Editing a minibinder against a bacterial rRNA adenine methylase domain

A helical histidine, able to offer both a hydrogen bond and a flat ring to pack against, marks this site on the target, a bacterial ribosomal RNA adenine methylase transferase N-terminal domain-containing protein.

Target sequence: MGLSDSQNYINNQQLVNKLLKFVDFESTKTILEIGPGKGIITDVLIKQNKKIIAIEADSKLFSELQKKYANTTNLSLIKADFLKYTTPNEPFTVVSNIPFNITANIIKKITNEQSKLYVAYLIMQKDAVIKFIGAPHAHSPVLSHILNINFEIKLLMDIDKLNYSPRPKFNTAFVSIKKREKPVFDKQKSEQFKDFLVYIFERRKPLIKEALKSVMSNLQVKIILDNLHIPENKEIKKILFTDWVSIFETFASHAPEKSKIKIYGSYKKLLVEQSQLQKINRTRKDT

Starting minibinder, 65 residues: MKYKLELDPDSNPLQYALALAAYDTLLDAKVDGNTIYIIPNPDDPWGKEALENAKKKGIKVIEID

Modelled complex:
Amino acid sequence: MGLSDSQNYINNQQLVNKLLKFVDFESTKTILEIGPGKGIITDVLIKQNKKIIAIEADSKLFSELQKKYANTTNLSLIKADFLKYTTPNEPFTVVSNIPFNITANIIKKITNEQSKLYVAYLIMQKDAVIKFIGAPHAHSPVLSHILNINFEIKLLMDIDKLNYSPRPKFNTAFVSIKKREKPVFDKQKSEQFKDFLVYIFERRKPLIKEALKSVMSNLQVKIILDNLHIPENKEIKKILFTDWVSIFETFASHAPEKSKIKIYGSYKKLLVEQSQLQKINRTRKDT
Amino acid sequence: MKYKLELDPDSNPLQYALALAAYDTLLDAKVDGNTIYIIPNPDDPWGKEALENAKKKGIKVIEID
Repeated sequence: MGLSDSQNYINNQQLVNKLLKFVDFESTKTILEIGPGKGIITDVLIKQNKKIIAIEADSKLFSELQKKYANTTNLSLIKADFLKYTTPNEPFTVVSNIPFNITANIIKKITNEQSKLYVAYLIMQKDAVIKFIGAPHAHSPVLSHILNINFEIKLLMDIDKLNYSPRPKFNTAFVSIKKREKPVFDKQKSEQFKDFLVYIFERRKPLIKEALKSVMSNLQVKIILDNLHIPENKEIKKILFTDWVSIFETFASHAPEKSKIKIYGSYKKLLVEQSQLQKINRTRKDT
Repeated sequence: MKYKLELDPDSNPLQYALALAAYDTLLDAKVDGNTIYIIPNPDDPWGKEALENAKKKGIKVIEID
């Protein structure tokens, strides 16, 4: 299945020009575009004094782009499935209207530990943006907090669905995902924070007071929630990343050693379970 | 017995209270600015030591009823 089957093309050049004013073109030499479509964003990117790599999986679109950019020397147009493409081995910037059906997979790929992503500027469905930005805009999944350790995620602009052909079901938004110069935690604390969050969310206690009792004393929970001005009945899904950082720092500094042992390995266990689910889904699709 | 611990403004009363609250050391605790109100657990050896350790650090410890 090619990416064109799930693409919605921006048909407003004025909007594209406005969006690309947010883009930092100076911090990297390489710009990667995923799924250029008919090239409306590509047309602006090639005018930058940068190396442009454009990845298009659809054979028909690829052929049309080859003709359109035949004489464009700073563009490397590649026919590939981006999810199988090896990202550049030098710092790079992503600027893309990404295929909506693989948004999570693209973000996972460009933000993985081996990636040299500096910043991604993505057009995404608004529901997907809410999932990755988290509170206060919507319920935060634990994975958005994990991403926030190494990446700052910002909503840059809302985009009305009327700017597309064909029109998508939902509005979209322009988002930046920027590698932090300094991660919120060093490597050791990052692993502990991931374990902490996963362990707490897996207690299946939706309210913060009851969820935290699994890892801290009743008095510690009372003191920290009071200090952060968090109601005891606030849902854990609605807690801000910055508040989770503060709660974790309390846990890391003051929780009993037995509690620190309890959380150990929770994130690795989650990754194994997710890997097993993906294997099952691939087997079912083949049959 | 309830006690009032008056800490220096430059100290970190929140972190001090959180450390004291880690185990069964206290029956209750509240932080109000630079003041910590505690009820030590009489059945816990660390509860008795919490008051003495505060005094050794120069923290003013006031019994309140």

That histidine, His254, faces the binder's first helix, while the binder's second strand runs past target Leu219 and Lys222. All structures and outcomes here are computed from models of the interface, not measured. Each candidate is made from, and compared with, the best design so far, called the reference.

1. Q: Binder Leu14, in the first helix, packs against target Asn227, and Ala29, in the second strand, grazes target Leu219, Lys222 and Ile223. What does L14N + A29Y do?

A: It is expected to reduce affinity sharply, and no reliable bound arrangement emerges. Losing leucine's nonpolar surface or crowding the strand with tyrosine could each be responsible.

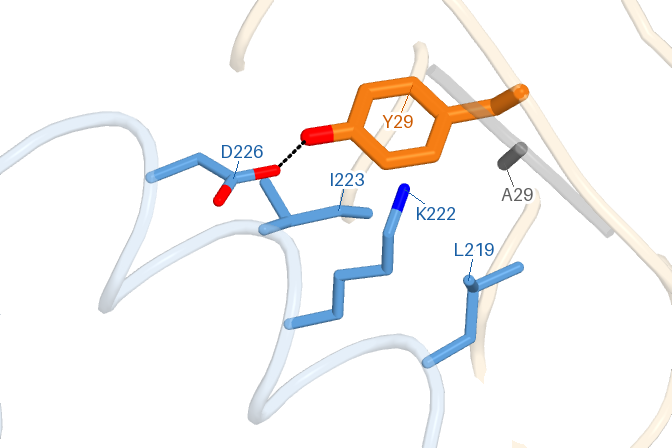
A29Y beside target Leu219, Lys222, Ile223 and Asp226, with the old side chain gray, the new one orange and target residues blue. These views use one predicted model apiece and draw its polar contacts as dashes; the text follows the consensus of the predictions, so the two can differ.

2. Q: Binder Leu27, in the second strand, only brushes target Leu219. How does L14N + L27M fare, again replacing the leucine against target Asn227?

A: This candidate too is predicted to bind far worse and cannot be placed with confidence. Suspicion falls on the shared L14N, though it is never tested alone.

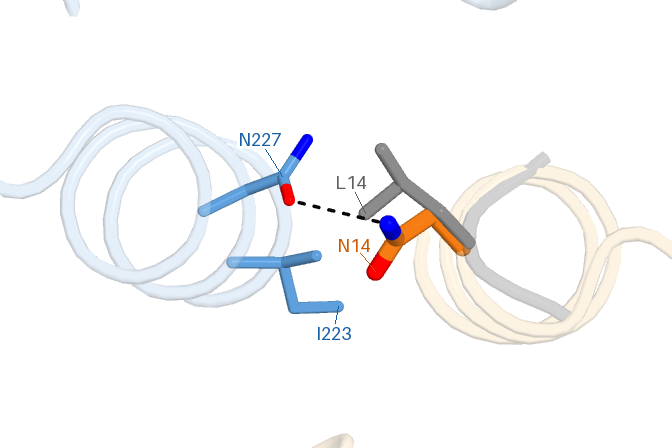
L14N beside target Ile223 and Asn227.

3. Q: Binder Ala22, in the first helix, lightly touches target Ser217, Gln220, His254 and Pro256; binder loop residue Thr25 has no lasting contact. What follows from A22K + T25A?

A: The pair is expected to enhance affinity, and the candidate becomes the reference. Lys22 lies against target His254 and Pro256, while Ala25 stays uninvolved. Lysine's long hydrocarbon stem plausibly covers surface that alanine hardly reaches, but T25A may contribute.

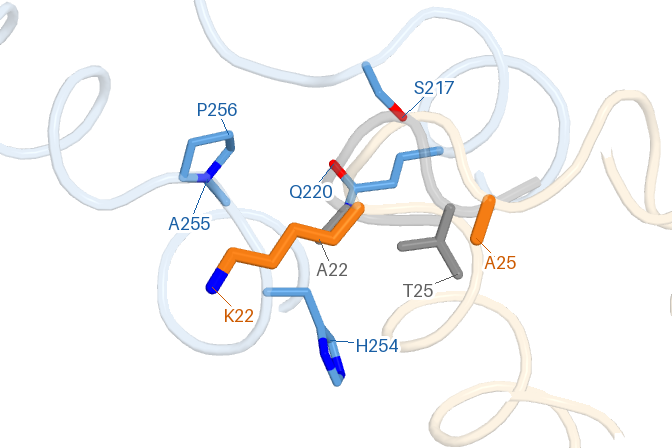
A22K + T25A with target Ser217, Gln220, His254, Ala255 and Pro256.

4. Q: Binder Gln15, in the first helix, hydrogen-bonds to and packs against target His254, and Ala29 now rests on target Leu219. What comes of shortening both with Q15D + A29G?

A: The candidate is predicted to bind better, and both edits carry forward. Asp15 keeps both interactions with the histidine, whereas Gly29 merely skims target Leu219, Lys222 and Ile223. A carboxylate may be the better partner for histidine, although the edits are not separated.

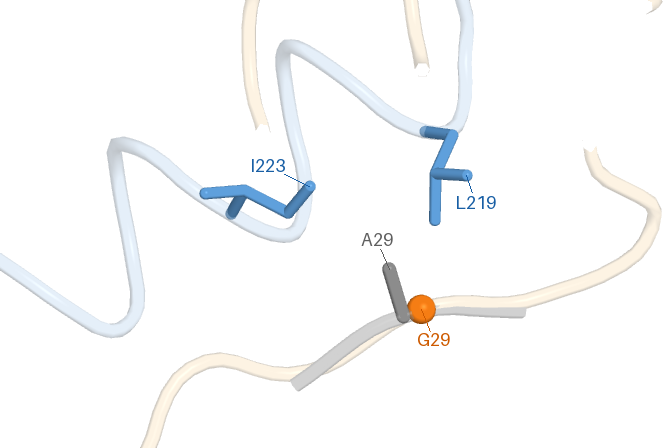
A29G beside target Leu219 and Ile223.

5. Q: Binder Leu26, in a loop, leans on target Leu219, and Val31, in the second strand, scarcely reaches target Ile223. What is the effect of L26M + V31F?

A: A large loss of affinity is expected. Met26 still meets Leu219 and Phe31 now packs against Ile223, so the contacts do not explain it. More contact need not mean a better fit.

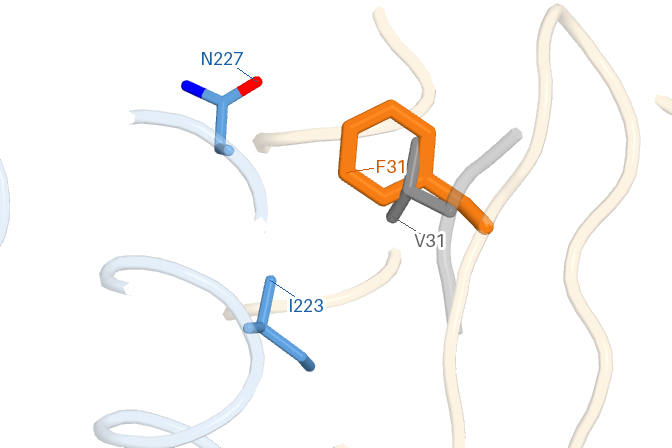
V31F beside target Ile223 and Asn227.

6. Q: Binder Pro13, in the first helix, has no steady partner, and Gly29 skims target Leu219, Lys222 and Ile223. What about P13A + G29A?

A: Predicted binding is about the same, so the reference stays. Ala13 remains out of contact. Ala29 gains a backbone hydrogen bond to target Lys222, but binder Leu26 loses its packing against target Leu219, and these changes may cancel.

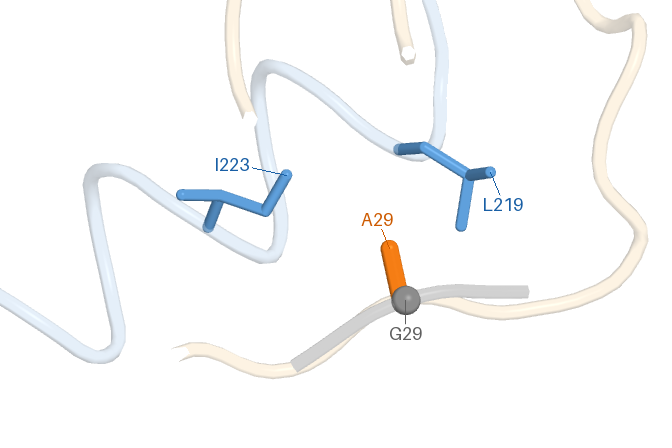
G29A beside target Leu219 and Ile223.

7. Q: Binder Lys22 lies on target His254 and Pro256, and Asp28, in the second strand, forms a salt bridge with target Lys222. How does K22L + D28Y compare?

A: It is predicted to bind far worse, with no dependable placement on the target. Uncharged tyrosine cannot keep the salt bridge, and branched leucine may fit poorly where lysine lies; either could account for the drop.

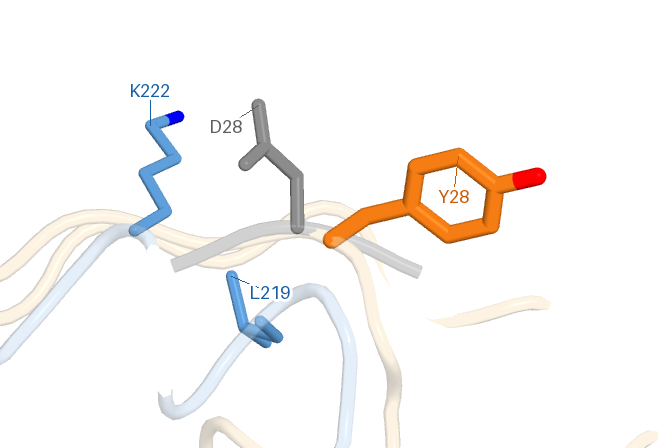
D28Y, laid onto the reference pose, beside target Leu219 and Lys222.

8. Q: Neither binder Asn12, in a loop, nor Trp46, in the second helix, consistently touches the target. What does N12D + W46E do?

A: Affinity is expected to stay much the same, and neither edit is kept. Both new carboxylates lack a steady partner on the target, which probably explains why the added charge matters little.

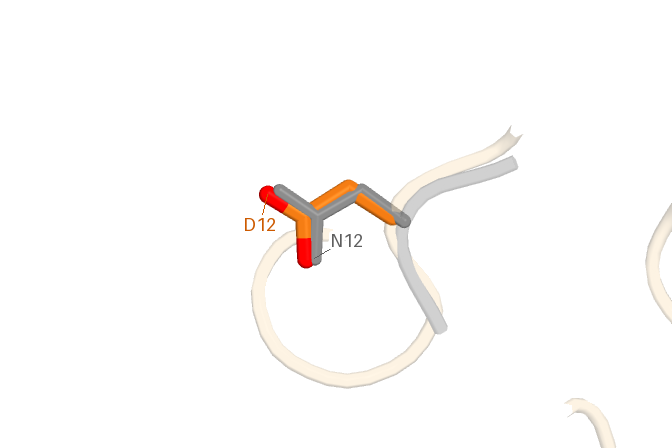
N12D, with no target residue near enough to draw.

9. Q: Binder Gly29 grazes target Leu219, Lys222 and Ile223, while binder Ile38, in the third strand, and Trp46 make no lasting contact. What results from G29A + I38L + W46E?

A: Together they are expected to enhance affinity, and all three enter the reference. Ala29 packs against target Leu219, binder Lys22 additionally reaches target Ala255, and Leu38 and Glu46 stay off the interface. G29A and W46E each appear earlier without a gain, so I38L or the combination may subtly adjust how the binder sits.

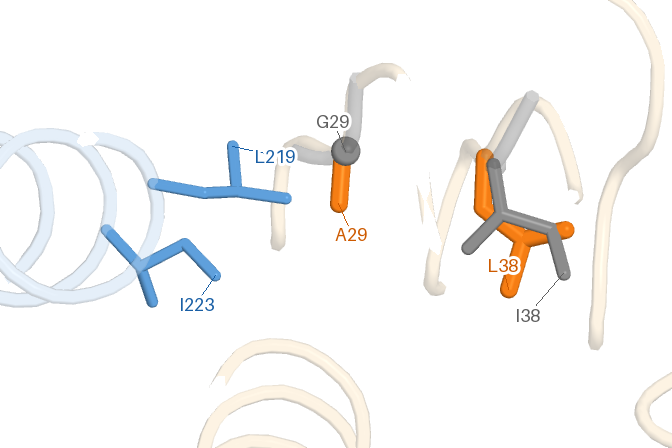
G29A + I38L with target Leu219 and Ile223.

10. Q: Binder loop residues Asp10 and Asp44 have no stable target contacts. How does D10E + D44N fare?

A: It is predicted to bind about as well as the reference, which stands. Glu10 and Asn44 find no partners either, suggesting that these loops tolerate modest changes in length and charge.

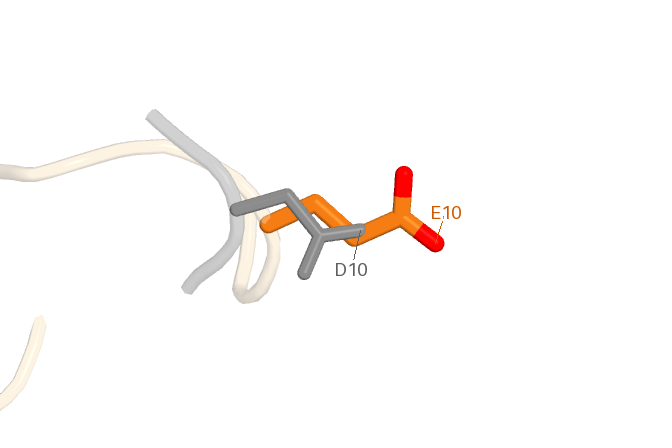
D10E, with no target residue close enough to show.

11. Q: Binder Leu14 sits against target Asn227, and Ala29 against target Leu219. What happens with L14Q + A29M?

A: Predicted binding is far worse. Yet Gln14 still meets Asn227, and Met29 packs against target Leu219 and Ile223 with a backbone hydrogen bond to Lys222. The contacts alone give no reason, though a polar residue at position 14 again accompanies a large loss, and methionine's bulk may also carry a cost.

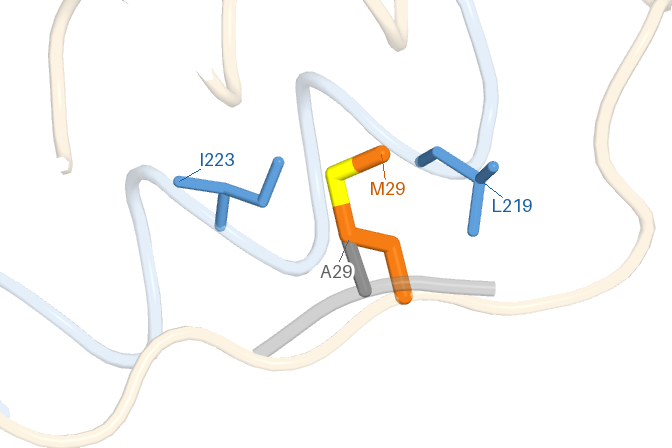
A29M beside target Leu219 and Ile223.

12. Q: In the binder's first helix, Asp15 hydrogen-bonds to target His254 and Ala19 just brushes it. What does lengthening both with D15E + A19L do?

A: It is expected to reduce affinity. Glu15 keeps the hydrogen bond and packs against the histidine, while Leu19 still hardly touches it. With no contact lost, the cause is unclear; longer side chains may cost more to hold in place.

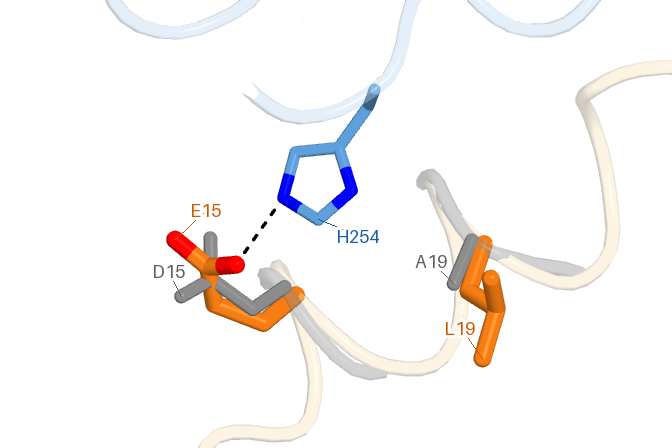
D15E + A19L beside target His254.

13. Q: Binder Leu18 nestles among target Gln220, Ile223, Thr250 and His254, with a backbone hydrogen bond to Gln220. One helical turn along, Ala21 meets target Leu219 and Gln220, with a backbone hydrogen bond to Ser217. What follows from L18Q + A21Q?

A: The candidate is predicted to bind far worse, and its position on the target is uncertain. Glutamine probably buries polar atoms where leucine fits, and may be too large for alanine's place.

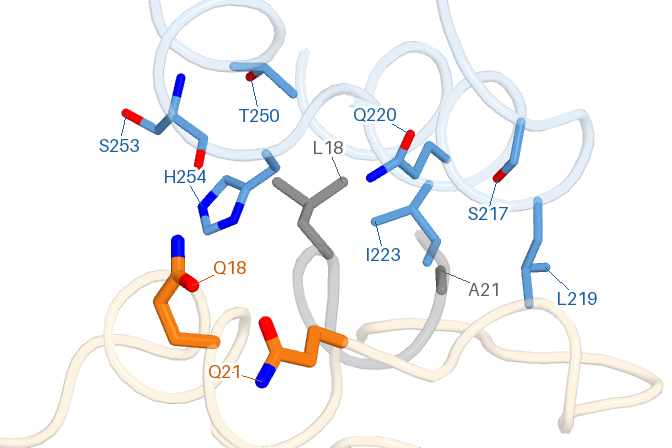
L18Q + A21Q, laid onto the reference pose, with target residues including Ser217, Gln220, Ile223 and His254.

14. Q: Binder Asp10, Ser11 and Asp44 all lie in loops without steady target contact. What is the effect of D10E + S11G + D44N?

A: No real change in affinity is expected, and the reference is retained. None of the replacements engages the target, and even glycine's flexibility seems tolerated here.

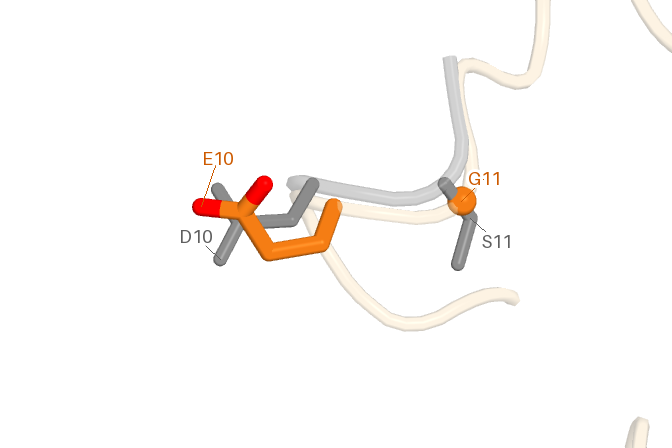
D10E + S11G, with no target residue within drawing range.

15. Q: Binder Leu18 contacts target Gln220, Ile223, Thr250 and His254, and Lys22 spans target His254, Ala255 and Pro256. How does L18N + K22Y compare?

A: These edits are expected to reduce affinity greatly, leaving no trustworthy model of the complex. As in candidate 13, a polar amide at position 18 is a likely cause, though a rigid tyrosine ring at 22 could also interfere.

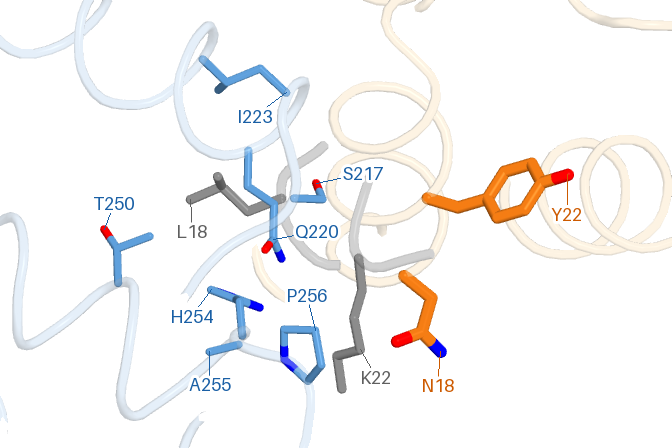
L18N + K22Y, laid onto the reference pose, with target residues including Gln220, Thr250, His254 and Pro256.

16. Q: Binder Leu14 rests on target Asn227, Ala19 grazes target His254, and Ala29 packs against target Leu219. What does L14E + A19F + A29S do?

A: Much worse binding is predicted, with no convincing bound arrangement. Replacing Leu14 with a charged residue fits the earlier pattern, but bulk at 19 or a hydroxyl facing the target's leucine may share the blame.

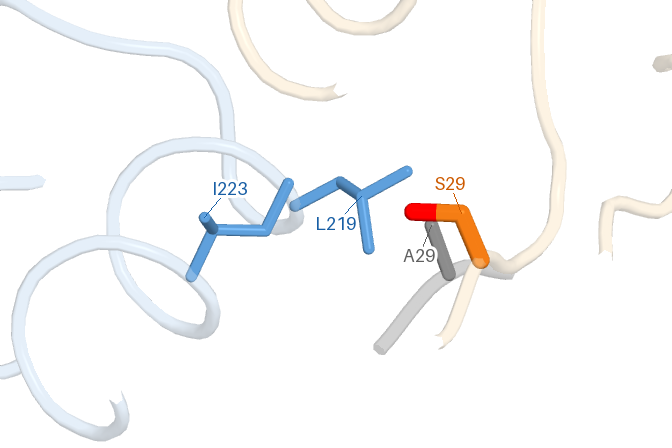
A29S beside target Leu219 and Ile223.

The best design overall is candidate 9, which differs from the start by Q15D + A22K + T25A + I38L + W46E, position 29 having returned to alanine. It is predicted to bind far better than the starting design, with a confidently modelled interface.

Final sequence: MKYKLELDPDSNPLDYALALAKYDALLDAKVDGNTIYLIPNPDDPEGKEALENAKKKGIKVIEID

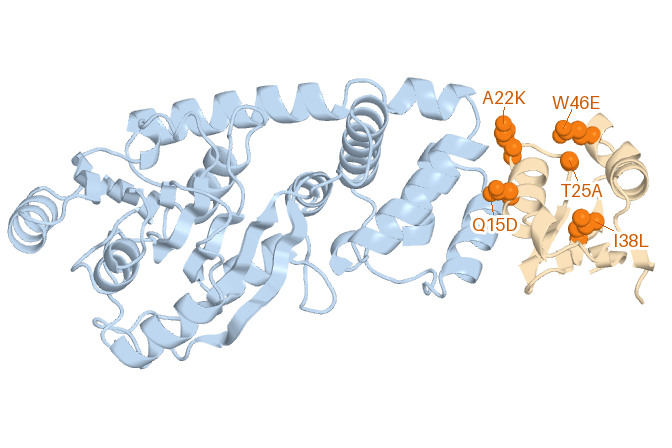
The final complex, with the target pale blue, the binder pale orange and side chains that differ from the start as orange spheres.

The predictions favor a binder helix that presents nonpolar Leu14 to target Asn227 and sets Leu18 among target Gln220, Ile223, Thr250 and His254, with small Ala21 close to target Ser217 and Leu219. Around the target histidine, they favor a short hydrogen-bonding aspartate at 15 and a long, flexible lysine at 22 that extends to target Ala255 and Pro256. Binder Tyr23 also covers that proline, Leu26 and a small residue at 29 flank target Leu219, and acidic Asp28 pairs with target Lys222.

Because the edits come in groups, individual preferences remain inferences. The predictions argue against polar replacements at binder positions 14 and 18, added bulk at 19, 21, 29 or 31, and giving up Lys22 or the salt bridge, while the loop edits at 10, 11, 12 and 44 make little difference.